Designing a minibinder against an anti-sigma factor antagonist

The binder covers a mostly helical surface of an anti-sigma factor antagonist from Kiloniellaceae, where nonpolar side chains lie among polar and charged ones.

Target sequence: MEYDIGANGSGTVCHLSADLTFNDHEAFRAMLDDAVAQASGEIVLDLSKLEFIDSAGMGMLLVAQERSQSEGWSLAIDKPQGQVQKMLELAKLGQVVTIRS

Starting minibinder, 78 residues: HLTEAEKEANKEAIYELLKRLFRLLVELAQAGESPEEIKAYAQFFIAPAYQPFKKVGTPEEFKALIERIIRELKEELQ

Structure prediction before any mutation:
Amino acid sequence: MEYDIGANGSGTVCHLSADLTFNDHEAFRAMLDDAVAQASGEIVLDLSKLEFIDSAGMGMLLVAQERSQSEGWSLAIDKPQGQVQKMLELAKLGQVVTIRS
Amino acid sequence: HLTEAEKEANKEAIYELLKRLFRLLVELAQAGESPEEIKAYAQFFIAPAYQPFKKVGTPEEFKALIERIIRELKEELQ
Repeated sequence: MEYDIGANGSGTVCHLSADLTFNDHEAFRAMLDDAVAQASGEIVLDLSKLEFIDSAGMGMLLVAQERSQSEGWSLAIDKPQGQVQKMLELAKLGQVVTIRS
Repeated sequence: HLTEAEKEANKEAIYELLKRLFRLLVELAQAGESPEEIKAYAQFFIAPAYQPFKKVGTPEEFKALIERIIRELKEELQ
């Protein structure tokens, strides 16, 4: 998993690319730490360039959602595509995490 | 190669991630999702989680991890 962090108005956007799998769990946690340090309003995960996700990656999104609730910021997932979109739909992550097109 | 401490940390990380997925399945069941679809979702989550697990643990340990998650979620519902 590769990422870069930018600003989106009053929030922070993390642009994810490549794959999100178990081997990325430390990098994913570090990404969230960086994003929270920059802003604590809304953190957006832009998945438009993410090519693949597995069950561990979806677990990481759920951990991020739980963390947002405990720390008082909000999480949104933007523009999942292809395989990633199908996985999030199959797991019905939209019932617990805000997913935007 | 991973140390024993690193292997144990990876097993715990897999447990934490997979438990969140199973908790989502409990929420789906409470919202009316059919038992057949819940079983399919569970099977779909378990196989990819086993791939990284087999690098750090045994099949018996993975089975125990799944049983631990199920037991803990049942206790949380009480």

All structures and outcomes here are computed predictions, plausible but unconfirmed by measurement. Each trial alters the working design, meaning the best variant so far, and is compared with it.

1. Q: What does E33I do in a loop of the binder? A: It is predicted to impair binding. Glu33 forms a salt bridge with the target's Lys92, which uncharged isoleucine cannot do. The variant cannot be placed reliably on the target, however, so that explanation is tentative. The starting design stays.

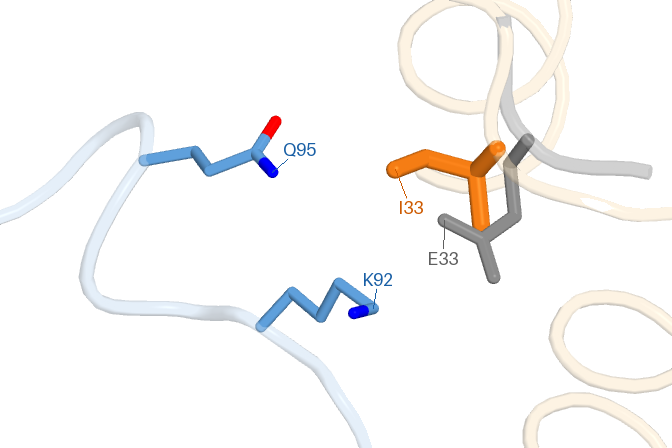
E33I near target Lys92 and Gln95, with the variant overlaid on the earlier pose (old side chain gray, new orange, target residues blue). These views use one predicted model apiece and draw its polar contacts as dashes; the discussion ignores those that don't recur across predictions.

2. Q: How does R20A, in the first helix, fare? A: Computed binding goes up sharply. Arg20 lies against the target's Leu62 and Val63 and pairs with its Glu66, whereas alanine touches only Leu62. The binder's Arg23 takes over the salt bridge, and its Glu16 and Ala13 reach target Val63 and His25, respectively. Removing bulk probably lets the helix settle better, even though the bridge to target Lys92 is lost. R20A is carried forward.

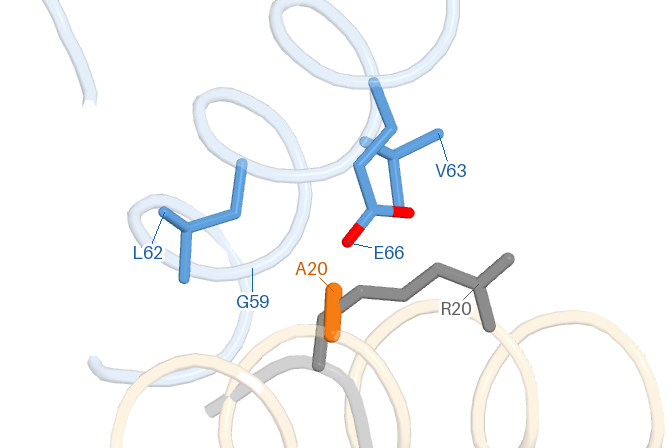
R20A beside target Gly59, Leu62, Val63 and Glu66.

3. Q: What follows from L17D in the same helix? A: The modelled interaction gets much weaker. Leu17 nestles among the target's Phe22, Ala56, Gly59 and Met60; aspartate retains only Ala56, and neighboring contacts fall away too. A short, charged side chain seems ill suited to this nonpolar patch. Leucine stays.

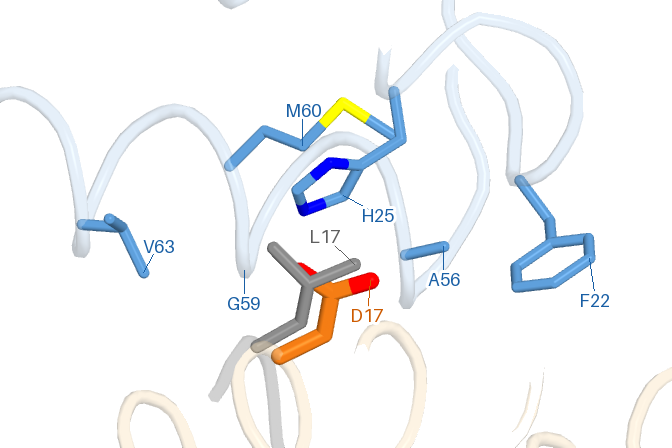
L17D among target Phe22, Ala56, Gly59 and Met60.

4. Q: What happens when F45Y adds a hydroxyl in the second helix? A: Computed binding goes down. Tyrosine preserves the binder's backbone hydrogen bond to target Ser55 and still meets target Met87, Leu90 and Ala91, but no longer fits against Ser55 and Met58. The hydroxyl may displace the ring. Phe45 is retained.

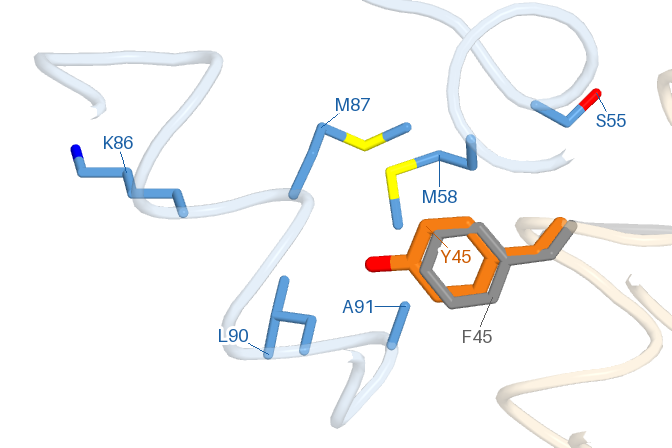
F45Y with target Ser55, Met58, Met87, Leu90 and Ala91.

5. Q: What is the effect of N10V + A20W, both in the first helix? A: The pair is predicted to diminish binding. Val10 still touches target Phe22 but lacks asparagine's hydrogen bond to target His25. Trp20 extends beyond the target's Leu62 to Gln95 and Val96, and hydrogen-bonds to its Ala91 backbone. The binder shifts, and its Ala13 and Ile14 leave target Phe22. Tryptophan's bulk could be responsible, though the substitutions are not tested separately. Neither is kept.

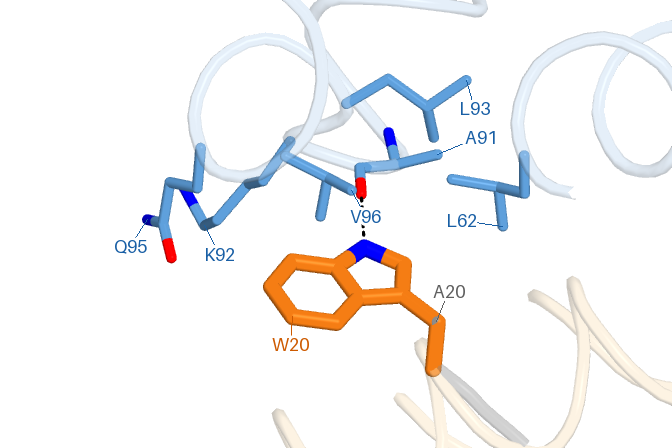
A20W near target Leu62, Ala91, Gln95 and Val96, with the old binder overlaid on the new pose.

6. Q: How does E27V + Y41L, spanning the first two helices, compare? A: It is predicted to improve binding. Val27 rests against the target's Val96, which glutamate only grazes, plausibly a better nonpolar match. Leu41 has less contact with target Ala91 than tyrosine does, and binder Phe45 loses target Met58, Met87 and Leu90. Neither substitution can be credited alone, and both enter the working design.

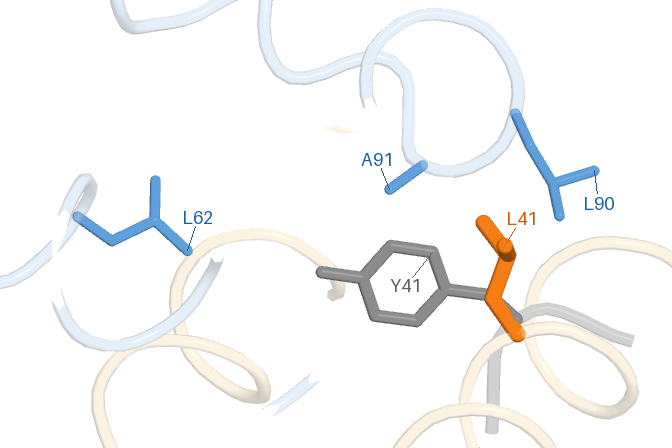
Y41L near target Leu62, Leu90 and Ala91.

7. Q: What comes of L17D + L24M in the first helix? A: The result is a large predicted loss. Met24 keeps leucine's contacts with target Leu62, Leu93 and Val96. Asp17 hydrogen-bonds to the target's His25 but gives up its Phe22, Gly59 and Met60. Given trial 3, aspartate is the likely cause, its new polar bond apparently a poor exchange for nonpolar burial. The pair is dropped.

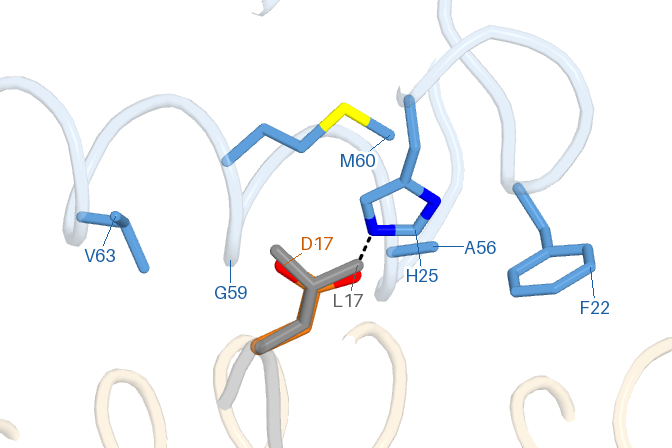
L17D with target Phe22, His25, Ala56, Gly59 and Met60.

8. Q: What does V27Y do in the first helix? A: Computed binding holds about level. Tyrosine keeps valine's contact with target Val96 and adds the neighboring Gln95, while binder Leu24 loses target Leu93. There seems to be room for a ring, with no net benefit. Val27 stays.

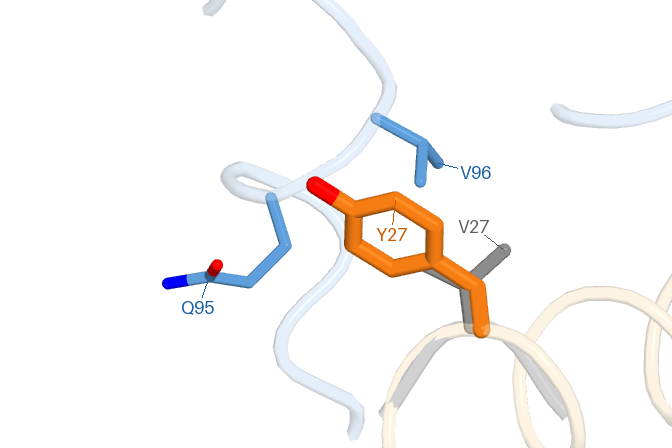
V27Y beside target Gln95 and Val96.

9. Q: What about P52A + E61D, in the second and third helices? A: The modelled interaction is essentially unchanged. Ala52 touches target Phe22 as proline does, and neither acid at binder position 61 engages the target steadily. Binder Leu24 loses target Leu93, and binder Phe45 its hydrogen bond to target Ser55, without evident cost. The pair is not adopted.

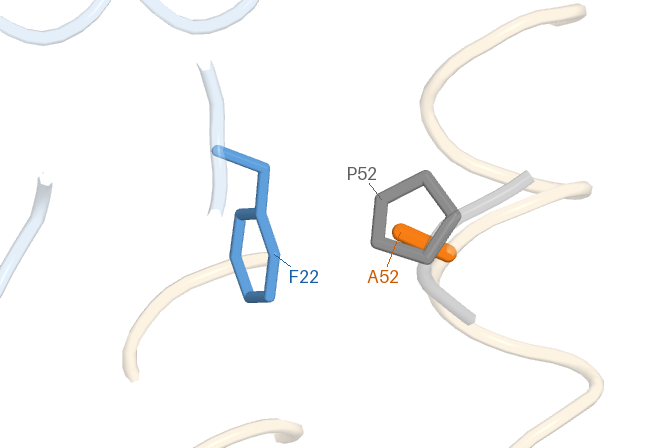
P52A next to target Phe22.

10. Q: How does the design respond to P48E in the second helix? A: The modelled interaction gets stronger. Proline only skims the target's Ser55, whereas glutamate lies against it and hydrogen-bonds to both its side chain and its backbone. Binder Leu24 and Leu41 also gain contact with target Ala91. These additions appear to outweigh the loss of binder Phe45's hydrogen bond and of some contact with target Leu62 and Leu93. P48E is carried forward.

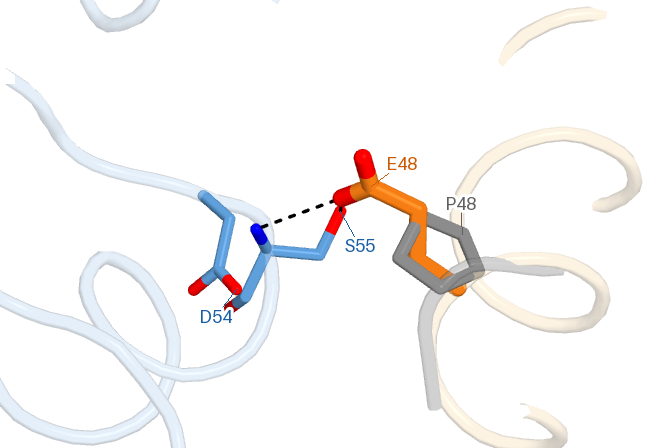
P48E beside target Asp54 and Ser55.

11. Q: What results from A13V + L28I in the first helix? A: Predicted binding is much the same. Val13 meets target Phe22 and His25, and Ile28 meets target Lys92 and Gln95, just as their predecessors do. Binder Glu33 regains its salt bridge to Lys92, with no clear benefit. The working design stands.

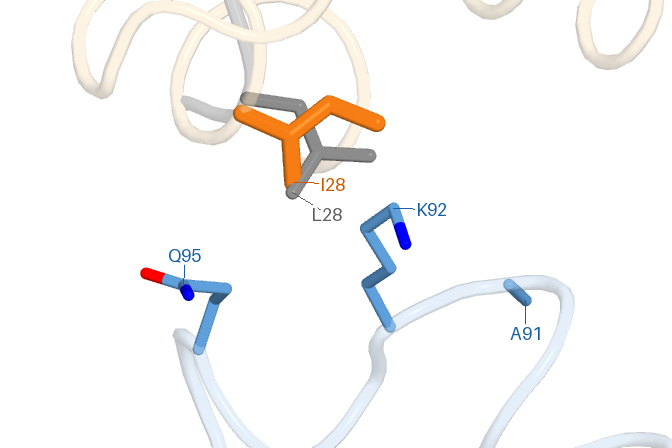
L28I near target Ala91, Lys92 and Gln95.

12. Q: What happens when L41K puts a charge in the second helix? A: Computed binding hardly moves. Leucine touches target Leu90 and Ala91, lysine only Ala91, and binder Glu33 again pairs with target Lys92. Lysine's hydrocarbon stem may partly stand in for leucine. Leu41 remains.

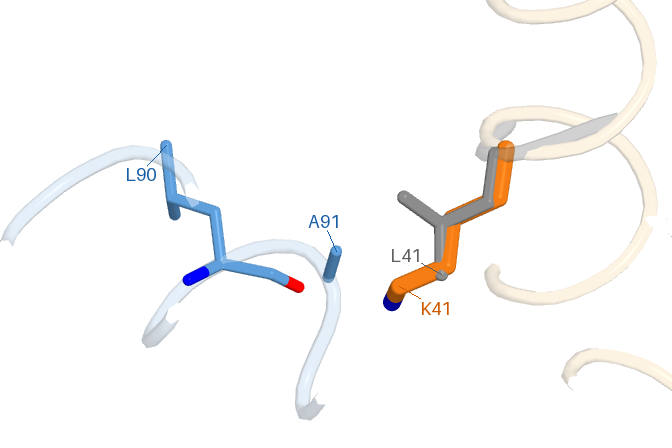
L41K beside target Leu90 and Ala91.

13. Q: How does N10R, early in the first helix, fare? A: There is no clear predicted gain or loss. Arginine contacts target Phe22 as asparagine does. A salt bridge appears between binder Glu37 and target Lys92, but may add little because water competes for such charges. Asn10 stays.

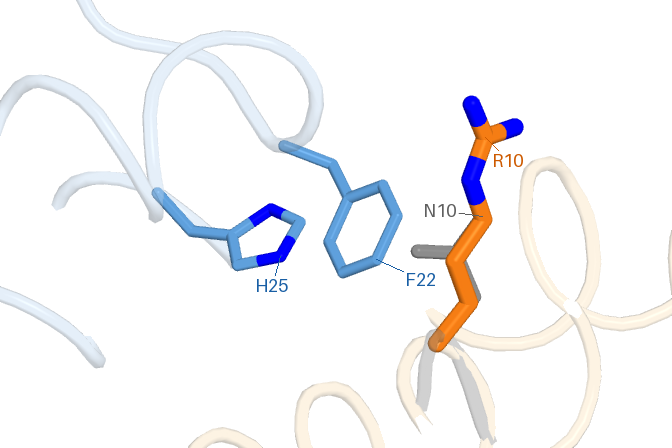
N10R with target Phe22 and His25.

14. Q: What does swapping isomers with L21I do in the first helix? A: It is predicted to diminish binding. Leu21 spans the target's Ser55, Met58, Gly59 and Leu62, while isoleucine reaches only Gly59 and Leu62. Binder Phe45 picks up Ser55 and Met58, but binder Glu48 loses its hydrogen bonds to that serine. Branching nearer the backbone probably disturbs the local fit. Leucine is retained.

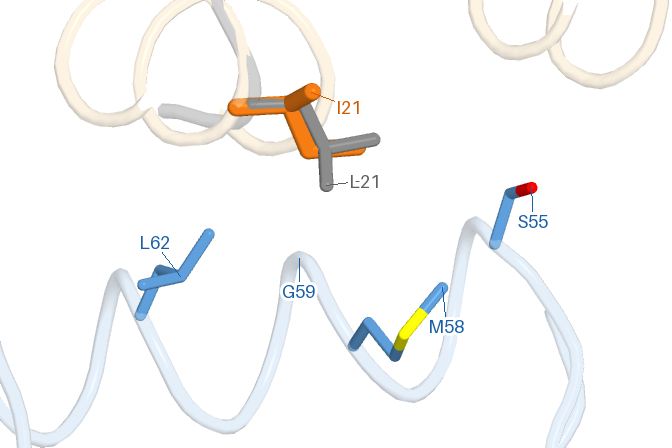
L21I among target Ser55, Met58, Gly59 and Leu62.

15. Q: What is the outcome of A13Y + L41Y, across the first two helices? A: Computed binding goes down. Tyr13 keeps alanine's contacts with the target's Phe22 and His25 and adds a hydrogen bond to its Arg29. Tyr41 trades leucine's nonpolar contact with target Leu90 and Ala91 for a hydrogen bond to the Leu90 backbone, and binder Leu24 also loses Ala91. The new bonds may not repay the looser fit, but neither tyrosine can be singled out. Both are dropped.

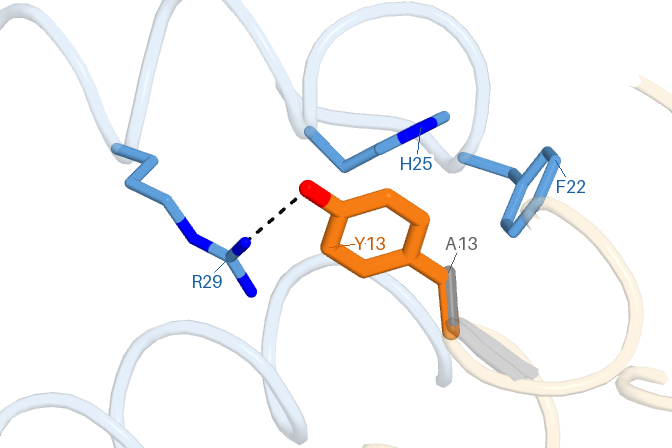
A13Y with target Phe22, His25 and Arg29.

16. Q: What does A31L do late in the first helix? A: Predicted binding stays about even. Leucine reaches target Gln95, which alanine scarcely meets, and the salt bridge from binder Glu33 to target Lys92 returns. Binder Leu41 loses target Ala91, perhaps offsetting these additions. Ala31 remains.

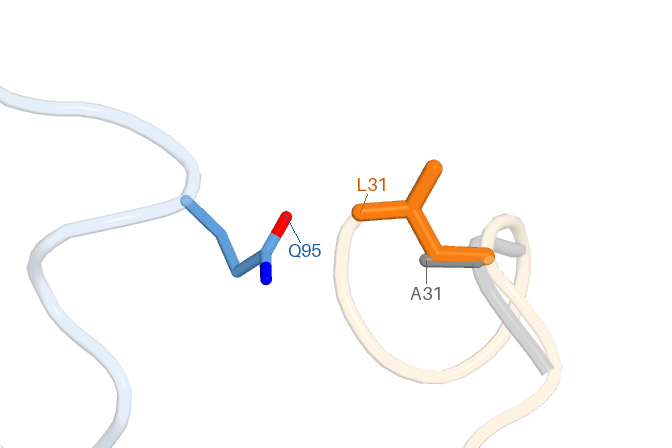
A31L next to target Gln95.

17. Q: How does A31K + L41K, in the first and second helices, compare? A: The modelled interaction is about as strong as before. Lys31 gains target Gln95, while Lys41 keeps target Ala91 but loses the adjacent Leu90. Binder Glu33 again bridges to target Lys92. Both positions seem to tolerate a flexible, charged side chain, and the working design is unchanged.

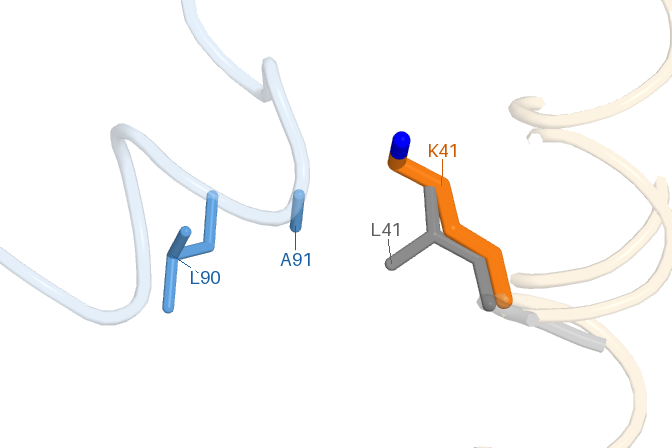
L41K near target Leu90 and Ala91.

The best design overall is that of trial 10, carrying R20A + E27V + Y41L + P48E. It shows a large predicted gain over the start, and its interface is modelled with confidence.

Final sequence: HLTEAEKEANKEAIYELLKALFRLLVVLAQAGESPEEIKALAQFFIAEAYQPFKKVGTPEEFKALIERIIRELKEELQ

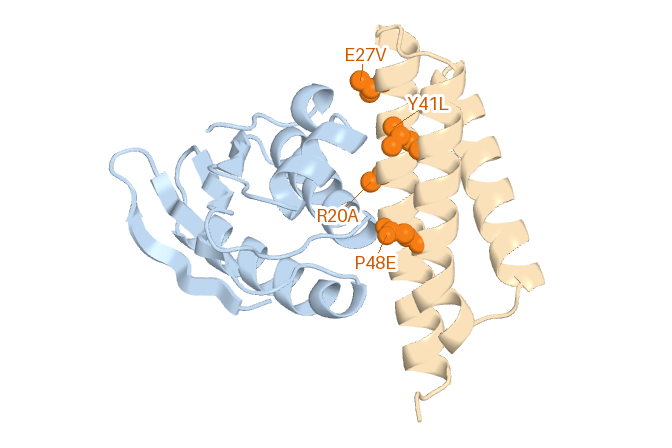
The final complex, with the target pale blue, the binder pale orange and side chains that differ from the start as orange spheres.

The predictions favor a binder whose first helix lays leucines along the target's nonpolar surface: Leu17 against target Phe22, Ala56, Gly59 and Met60, Leu21 against target Met58 and Leu62, and Leu24 against target Leu62, Ala91 and Val96. They favor a small side chain at binder position 20, with nearby Arg23 supplying the charge for target Glu66. In the binder's second helix, they prefer phenylalanine to tyrosine at 45, and a glutamate at 48 that hydrogen-bonds to target Ser55. Binder Val27 and Leu41 are favored as a pair, though each position accepts another side chain.

The changes to avoid in the binder, by these predictions, are aspartate at 17, isoleucine at 21 or, with less structural certainty, at 33, and the combinations N10V + A20W and A13Y + L41Y. Extra contact with target Gln95 or an added salt bridge to target Lys92 brings no clear computed benefit.